The starting design was a 120-residue nanobody (VHH) that sat across several strands and adjoining loops of a PaaI family thioesterase from Candidatus Lokiarchaeota, touching it with all three CDRs. The structures here were predicted, and every change in binding was computed from them rather than measured.

Target sequence: MSQKFFQDLWPEELSYCFGCGRNNKDGLQIKSYWEGDESLCIWTPKEYLKAGKDILCGGIVATIIDCHCLNTAIAVAYKRETRELGTEPFIPYATGSLRMELKKPIPIQKPIILKAKVDQIQDKKIIVSCLLFSDNILCAKGEIIALRVSKDFWKQ

Starting nanobody: QVQLVESGGGLVQAGGSLRLSCAASGSISRFLIMGWYRQAPGKQREVVATSIGRFYTHYADSVKGRFTISRDNDKNTVDLQMNNLKPEDTADYYCRATRLGTEEQLVDYWGQGTQVTVSS

Backbone model:
């Protein structure tokens, strides 16, 4: 196994995101990787993340879509520069827009599958779409507009 | 076009072992999900073990520690090693495979099943 998850390749000091930071022990710590031309994240929501009796909170859905898609955008940015993910200098992107459609309830304590792909690359923008499945049912759709930002953006 | 073919079922005494195998034939696609389900007479079909992508496996509580799922993505095969078998493991065992379709769909395939009988 020669490839690591996208999140494992972030600079250590930038690895504290609630959704995907590998150093945030209180966070969700989702992990993303390439499967062909698309990215995957398989993740099981724990019970304390529920909104109703057995349904995943919609805000958590937004969080994992955001993080998975942003990480996909950064991974593609590295590919476009013919660079290995994780090499210096870091290519910083931030989420400029998140759109999400919640189609069906997502059960707690069952695995979900996020599948994302890059739809467009325009100068400093990378547009990523994402599908979320649970029990082989499409439960949510998302779209992120990722924006290239200055290297000092995340130091504030 | 895609067919899943199970093998390895049979009669075994309690405490014994069996290895089930499932191979996909037809047009080659990589499957996102491969797994094993079972159905005992008069009961609902239930999940036994699933493998999702490269790194995720899940087992039903009743088989944890006794059953091991393994897959070979290049051959599109999934196996279920069943150890320390009990009479309550008696069921028809079904292979399931799910591939990514275009855009918003997953495409499911089911095998015809293989019978496992565990005698006391």

Numbering runs sequentially along each chain and follows no antibody scheme. In the middle of the site, the binder's Leu32, Ile33, Ile52 and Tyr56 covered a hydrophobic patch formed by the target's Ile42, Pro111 and Ile113. To one side, Arg54 and Phe55 of CDR2 lay against target Tyr33, with Arg54 also pairing with target Glu35. CDR3 covered the target's Lys115, Leu131, Phe133, Asn136, Leu138 and Lys141.

## Mutant 1: L32E

No real effect on affinity was predicted for L32E. In CDR1, Leu32 had rested on target Ile113. The glutamate instead lay against target Lys115 and formed a salt bridge with it, but also came near the like charge of target Glu38. Elsewhere, hydrogen bonds to the target's Thr44 and Asn136 disappeared, as did packing on Leu131. Gains and losses may have cancelled, and the starting design remained the running best.

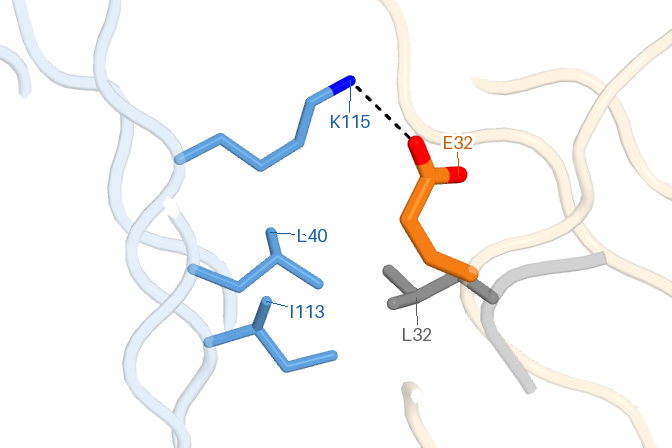
L32E, with the old side chain in gray, the new one in orange, and target Leu40, Ile113 and Lys115 in blue. The close-ups each come from a single predicted structure, whose polar contacts are dashed; the text counts only contacts that most of the models share.

## Mutant 2: L32F

Predicted binding after L32F was worse than that of the running best. The phenylalanine could not be placed reliably, so there were no new contacts to compare with leucine's packing on target Ile113. A rigid ring may fit poorly there, but that is a guess. Leu32 stayed.

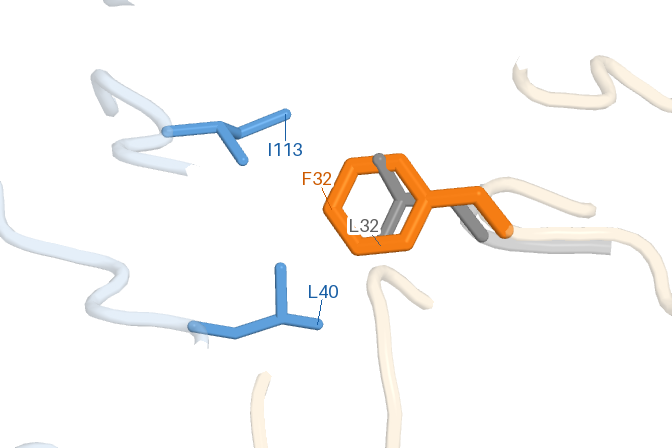
L32F beside target Leu40 and Ile113.

## Mutant 3: F55W

Once F55W was introduced, the nanobody became a weaker binder in the prediction. Phe55 had nestled against the target's aromatic Phe5 and Tyr33, whereas the position of the tryptophan was uncertain. The larger indole may have been hard to accommodate, and the substitution was dropped.

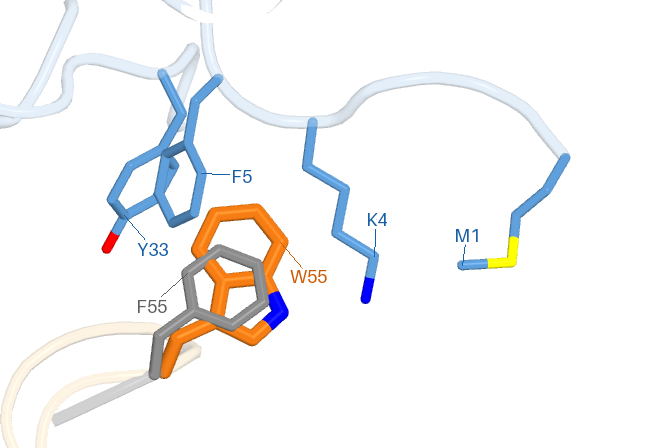
F55W with target Met1, Lys4, Phe5 and Tyr33.

## Mutant 4: G101Y

For G101Y, predicted affinity went up. Neither glycine nor tyrosine made a lasting target contact from this CDR3 position, so direct contacts did not explain the gain. A salt bridge did appear between Arg30 in CDR1 and target Glu35, perhaps through a small shift in how the nanobody sat. This mutant became the running best.

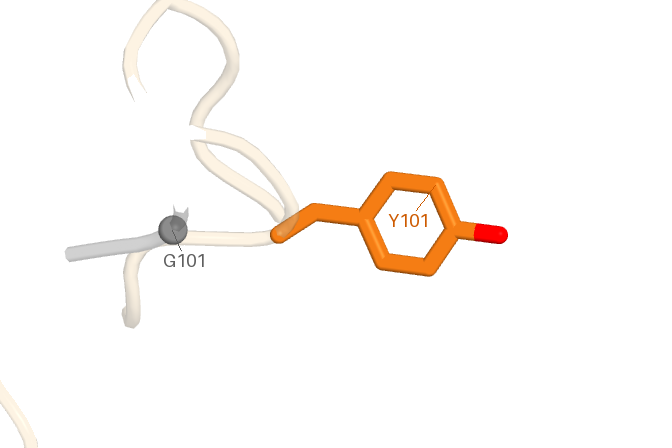
G101Y, with no target residue near enough to be drawn.

## Mutant 5: L100P and Y101L

The variant carrying L100P and Y101L seemed, by computation, to bind more strongly than the running best. Leu100 had leaned on target Lys115, which proline only grazed, and Leu101 had no more of a stable contact than tyrosine did. The contacts therefore offered no explanation. Proline restricts the backbone and might have steadied CDR3, but neither substitution can be credited alone. Both were carried forward.

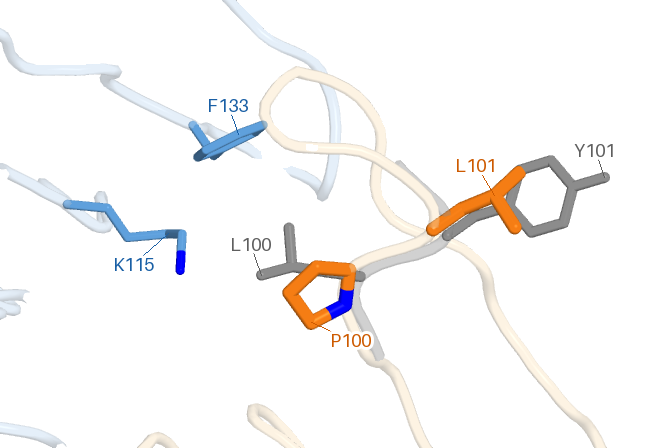
L100P and Y101L with target Lys115 and Phe133.

## Mutant 6: F55R

The predicted effect of F55R on affinity was strongly detrimental. In the running best, Phe55 lay against target Gln3 as well as Phe5 and Tyr33. Arginine still reached both rings and hydrogen-bonded to the Gln3 backbone, while binder Arg54 added packing on target Glu35. A flexible, charged side chain was probably a poor replacement for a phenyl ring among these aromatics, even with a new hydrogen bond. Phe55 was retained.

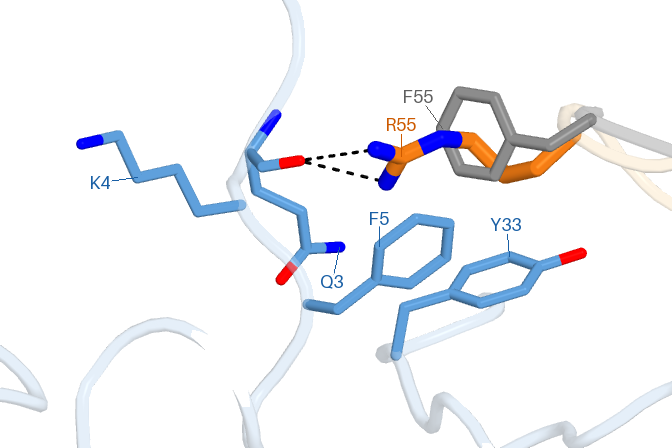
F55R with target Gln3, Lys4, Phe5 and Tyr33.

## Mutant 7: Y56V

Modelled binding after Y56V was worse than that of the running best. Tyr56 in CDR2 had covered target Ile42 and Pro111 and hydrogen-bonded to Thr44. Valine, short and without a hydroxyl, kept only Ile42. Binder His58 picked up contact with Pro111, apparently too little to compensate, and Tyr56 stayed.

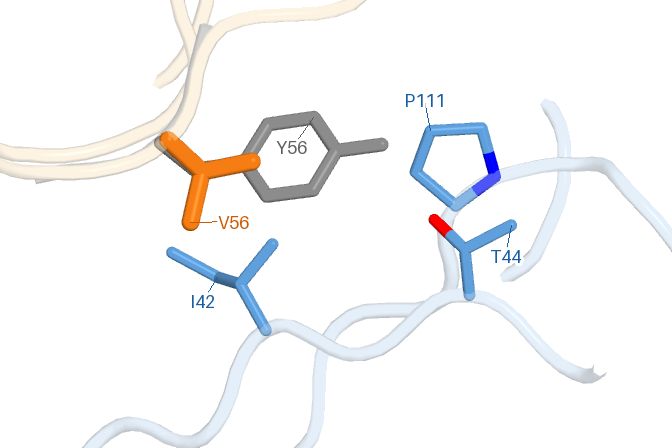
Y56V with target Ile42, Thr44 and Pro111.

## Mutant 8: G53R

With G53R, the nanobody was predicted to become a much weaker binder. Gly53 had only brushed target Tyr33, and the arginine had no dependable placement. Since this glycine sits between the binder's contact residues Ile52 and Arg54, a long side chain may have crowded the interface or distorted CDR2. The mutant was set aside.

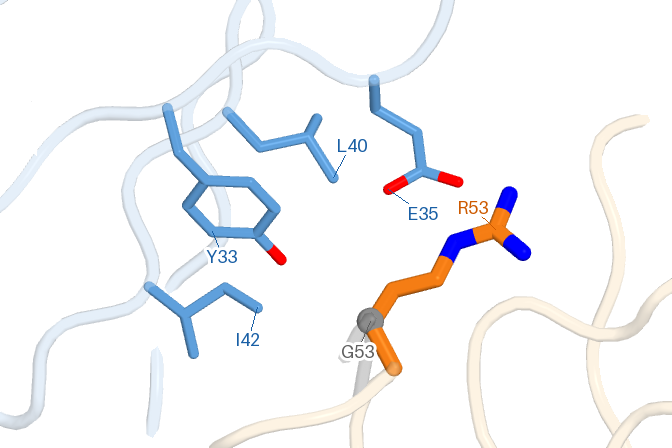
G53R with target Tyr33, Glu35, Leu40 and Ile42.

## Mutant 9: P100F

Computed affinity went up with P100F. Where proline had hardly reached target Lys115, phenylalanine packed against both Lys115 and Phe133, and binder Glu103 gained a backbone hydrogen bond to Lys115. A ring can lie along a lysine's hydrocarbon stem while meeting another aromatic, which plausibly outweighed losing the hydrogen bond from Thr98 to target Asn136 and the packing of Glu104 on target Leu131. This became the running best.

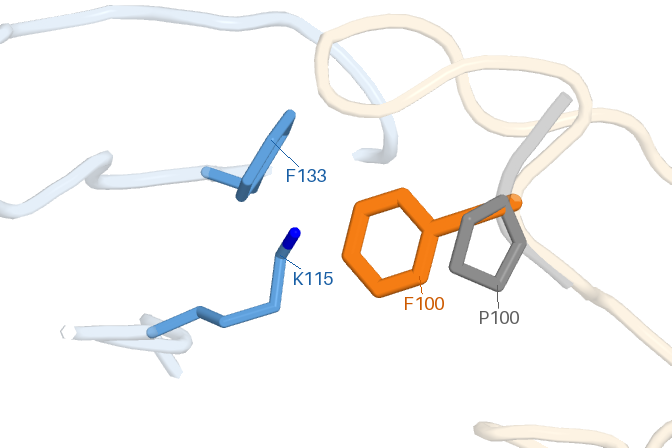
P100F with target Lys115 and Phe133.

## Mutant 10: F100L and E103D

The variant with F100L and E103D appeared in the model to bind far less strongly than the running best. Leucine kept target Lys115 but lost Phe133. Asp103 lacked the backbone hydrogen bond to Lys115 and sat near the negative charge of target Glu38, although binder Glu104 regained target Leu131. Lost packing and charge repulsion could both have contributed, and neither substitution was kept.

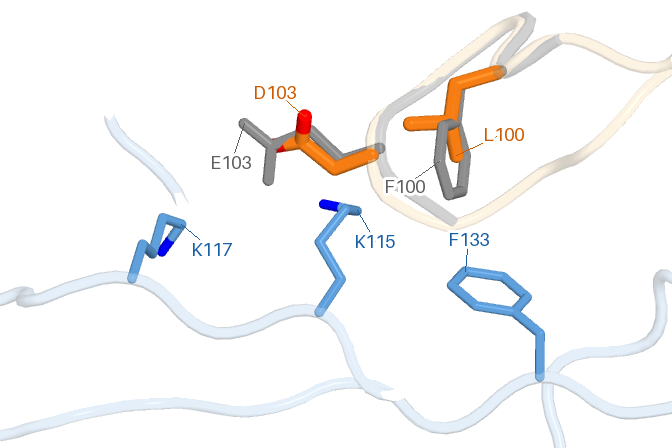
E103D and F100L with target Lys115, Lys117 and Phe133.

## Mutant 11: R54G

The expected effect of R54G on affinity was detrimental. Glycine preserved the backbone hydrogen bond to target Tyr33, but gave up arginine's packing on that residue, its hydrogen bond to the Trp34 backbone and its salt bridge with Glu35. Binder Glu103 also ended up near target Glu38. The backbone bond alone seemed insufficient, and Arg54 stayed.

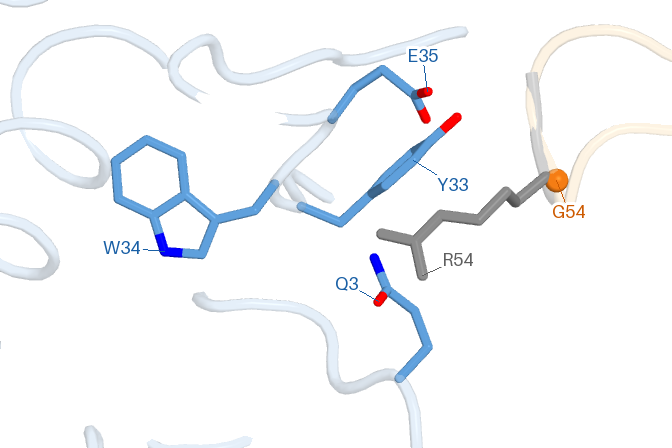
R54G with target Gln3, Tyr33, Trp34 and Glu35.

## Mutant 12: I33Y

After I33Y, predicted binding fell below that of the running best. The binder's Ile33 in CDR1 had packed against target Ile113, while the tyrosine found no consistent partner. A compact aliphatic side chain probably suited this patch better than a long ring with a polar tip, and the running best was unchanged.

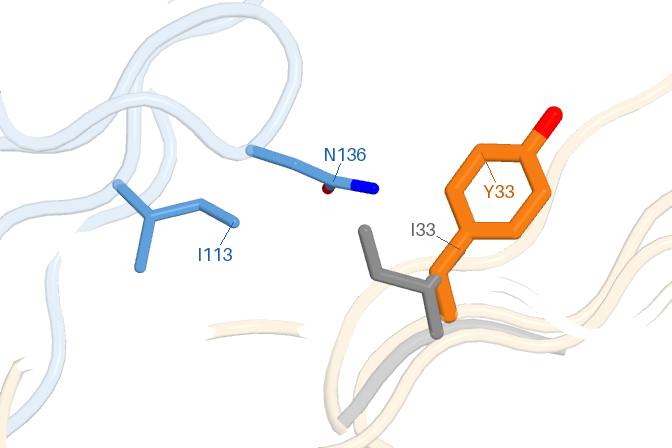
I33Y with target Ile113 and Asn136.

## Mutant 13: R54W

Introducing R54W made the nanobody a weaker binder in the model. Tryptophan kept the packing and backbone hydrogen bond with target Tyr33 and also reached Gln3. However, the bond to the Trp34 backbone vanished, the Glu35 salt bridge became a hydrogen bond, and binder Glu103 again approached target Glu38. Together with R54G, this suggested that bulk could not replace arginine's charge and hydrogen bonding. Arg54 was retained.

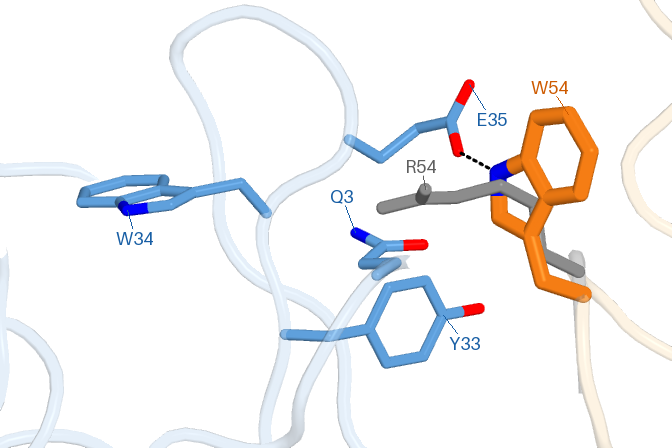
R54W with target Gln3, Tyr33, Trp34 and Glu35.

## Mutant 14: G53T and F100L

For G53T with F100L, predicted affinity went sharply down. Gly53 had skimmed target Tyr33 and Phe100 had covered target Lys115 and Phe133, but neither replacement could be located with confidence. The result fitted the earlier losses on replacing Gly53 or Phe100, without showing which mattered here. Both substitutions were discarded.

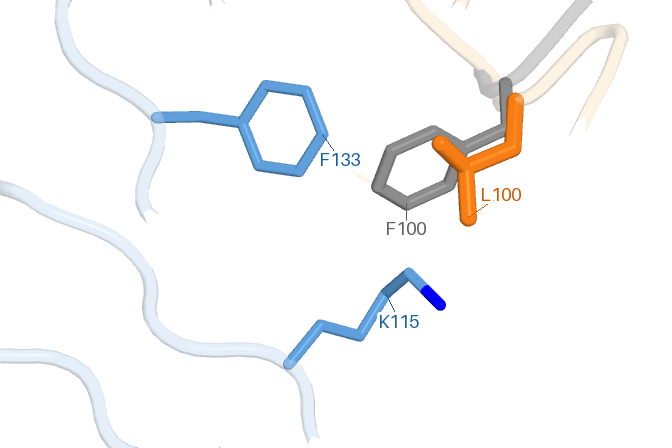
F100L with target Lys115 and Phe133.

## Mutant 15: L32K and Y56N

The variant with L32K and Y56N seemed, on prediction, to bind much less strongly than the running best. Lys32 left target Ile113 for Leu40 and a salt bridge with Glu35. Asn56, like valine before it, held target Ile42 but lost Pro111 and Thr44. Binder His58 moved onto Pro111, and Thr98 packed against and hydrogen-bonded to target Asn136. Thinner coverage of the hydrophobic patch was a plausible cause, though the two effects could not be separated. Neither substitution was kept.

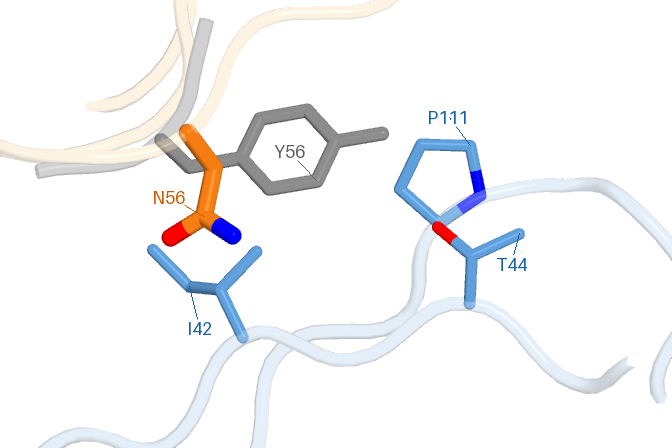
Y56N with target Ile42, Thr44 and Pro111.

## Mutant 16: F55I

The computed effect of F55I on affinity was severely detrimental. Isoleucine still touched target Phe5 and Tyr33 but no longer Gln3. Neighbouring Arg54 lost its backbone hydrogen bond to target Tyr33, and binder Glu103 drew near target Glu38. Taken with the tryptophan and arginine results, this suggested that the site favored a flat ring of phenylalanine's size. Phe55 stayed.

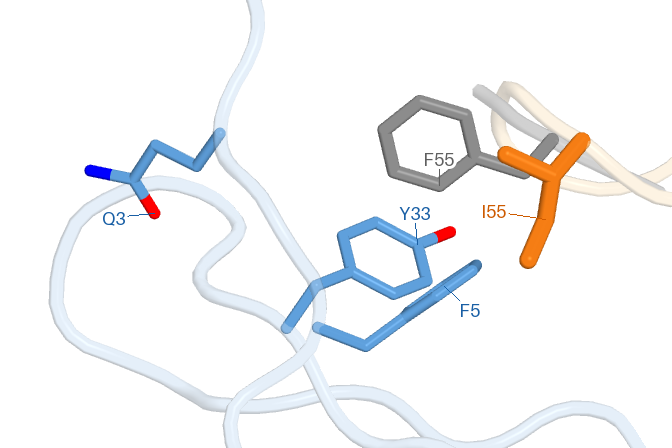
F55I with target Gln3, Phe5 and Tyr33.

## The best design and what the target wants

The best design overall was mutant 9, which differed from the start by L100F and G101L. It was predicted to bind far better than the starting nanobody, and its interface was modelled with confidence.

Final sequence: QVQLVESGGGLVQAGGSLRLSCAASGSISRFLIMGWYRQAPGKQREVVATSIGRFYTHYADSVKGRFTISRDNDKNTVDLQMNNLKPEDTADYYCRATRFLTEEQLVDYWGQGTQVTVSS

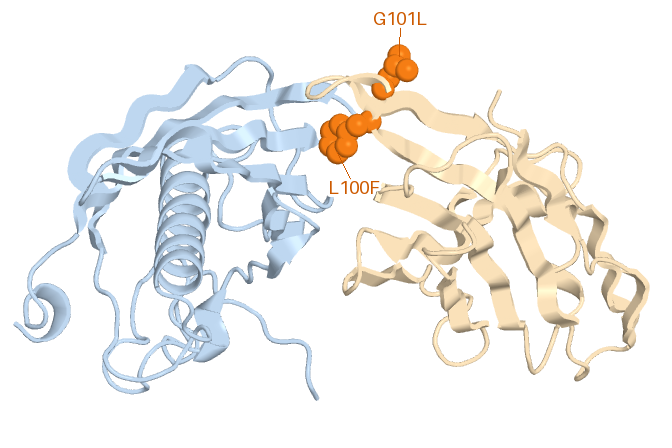
The whole final complex, with the target in pale blue, the binder in pale orange and the side chains that differ from the start as orange spheres.

The predictions favored leaving CDR2 as it began: glycine at 53, arginine at 54 for target Glu35 and the Trp34 backbone, phenylalanine at 55 against target Phe5 and Tyr33, and tyrosine at 56 spanning target Ile42, Thr44 and Pro111. Aliphatic Leu32 and Ile33 suited target Ile113, although glutamate was tolerated at 32.

In CDR3, they favored phenylalanine at 100, reaching target Lys115 and Phe133. Position 101 gained when tyrosine replaced glycine, apparently indirectly, while the final leucine there was never tested alone. The binder's Arg30, Ile52, Glu104, Leu106 and Asp108 also made contacts but were never varied.

The predictions argued against larger rings at binder positions 32, 33 and 55, arginine or isoleucine at 55, losing the charge at 54 and shortening 56. More tentatively, they disfavored bringing an acidic side chain near target Glu38 without a compensating interaction.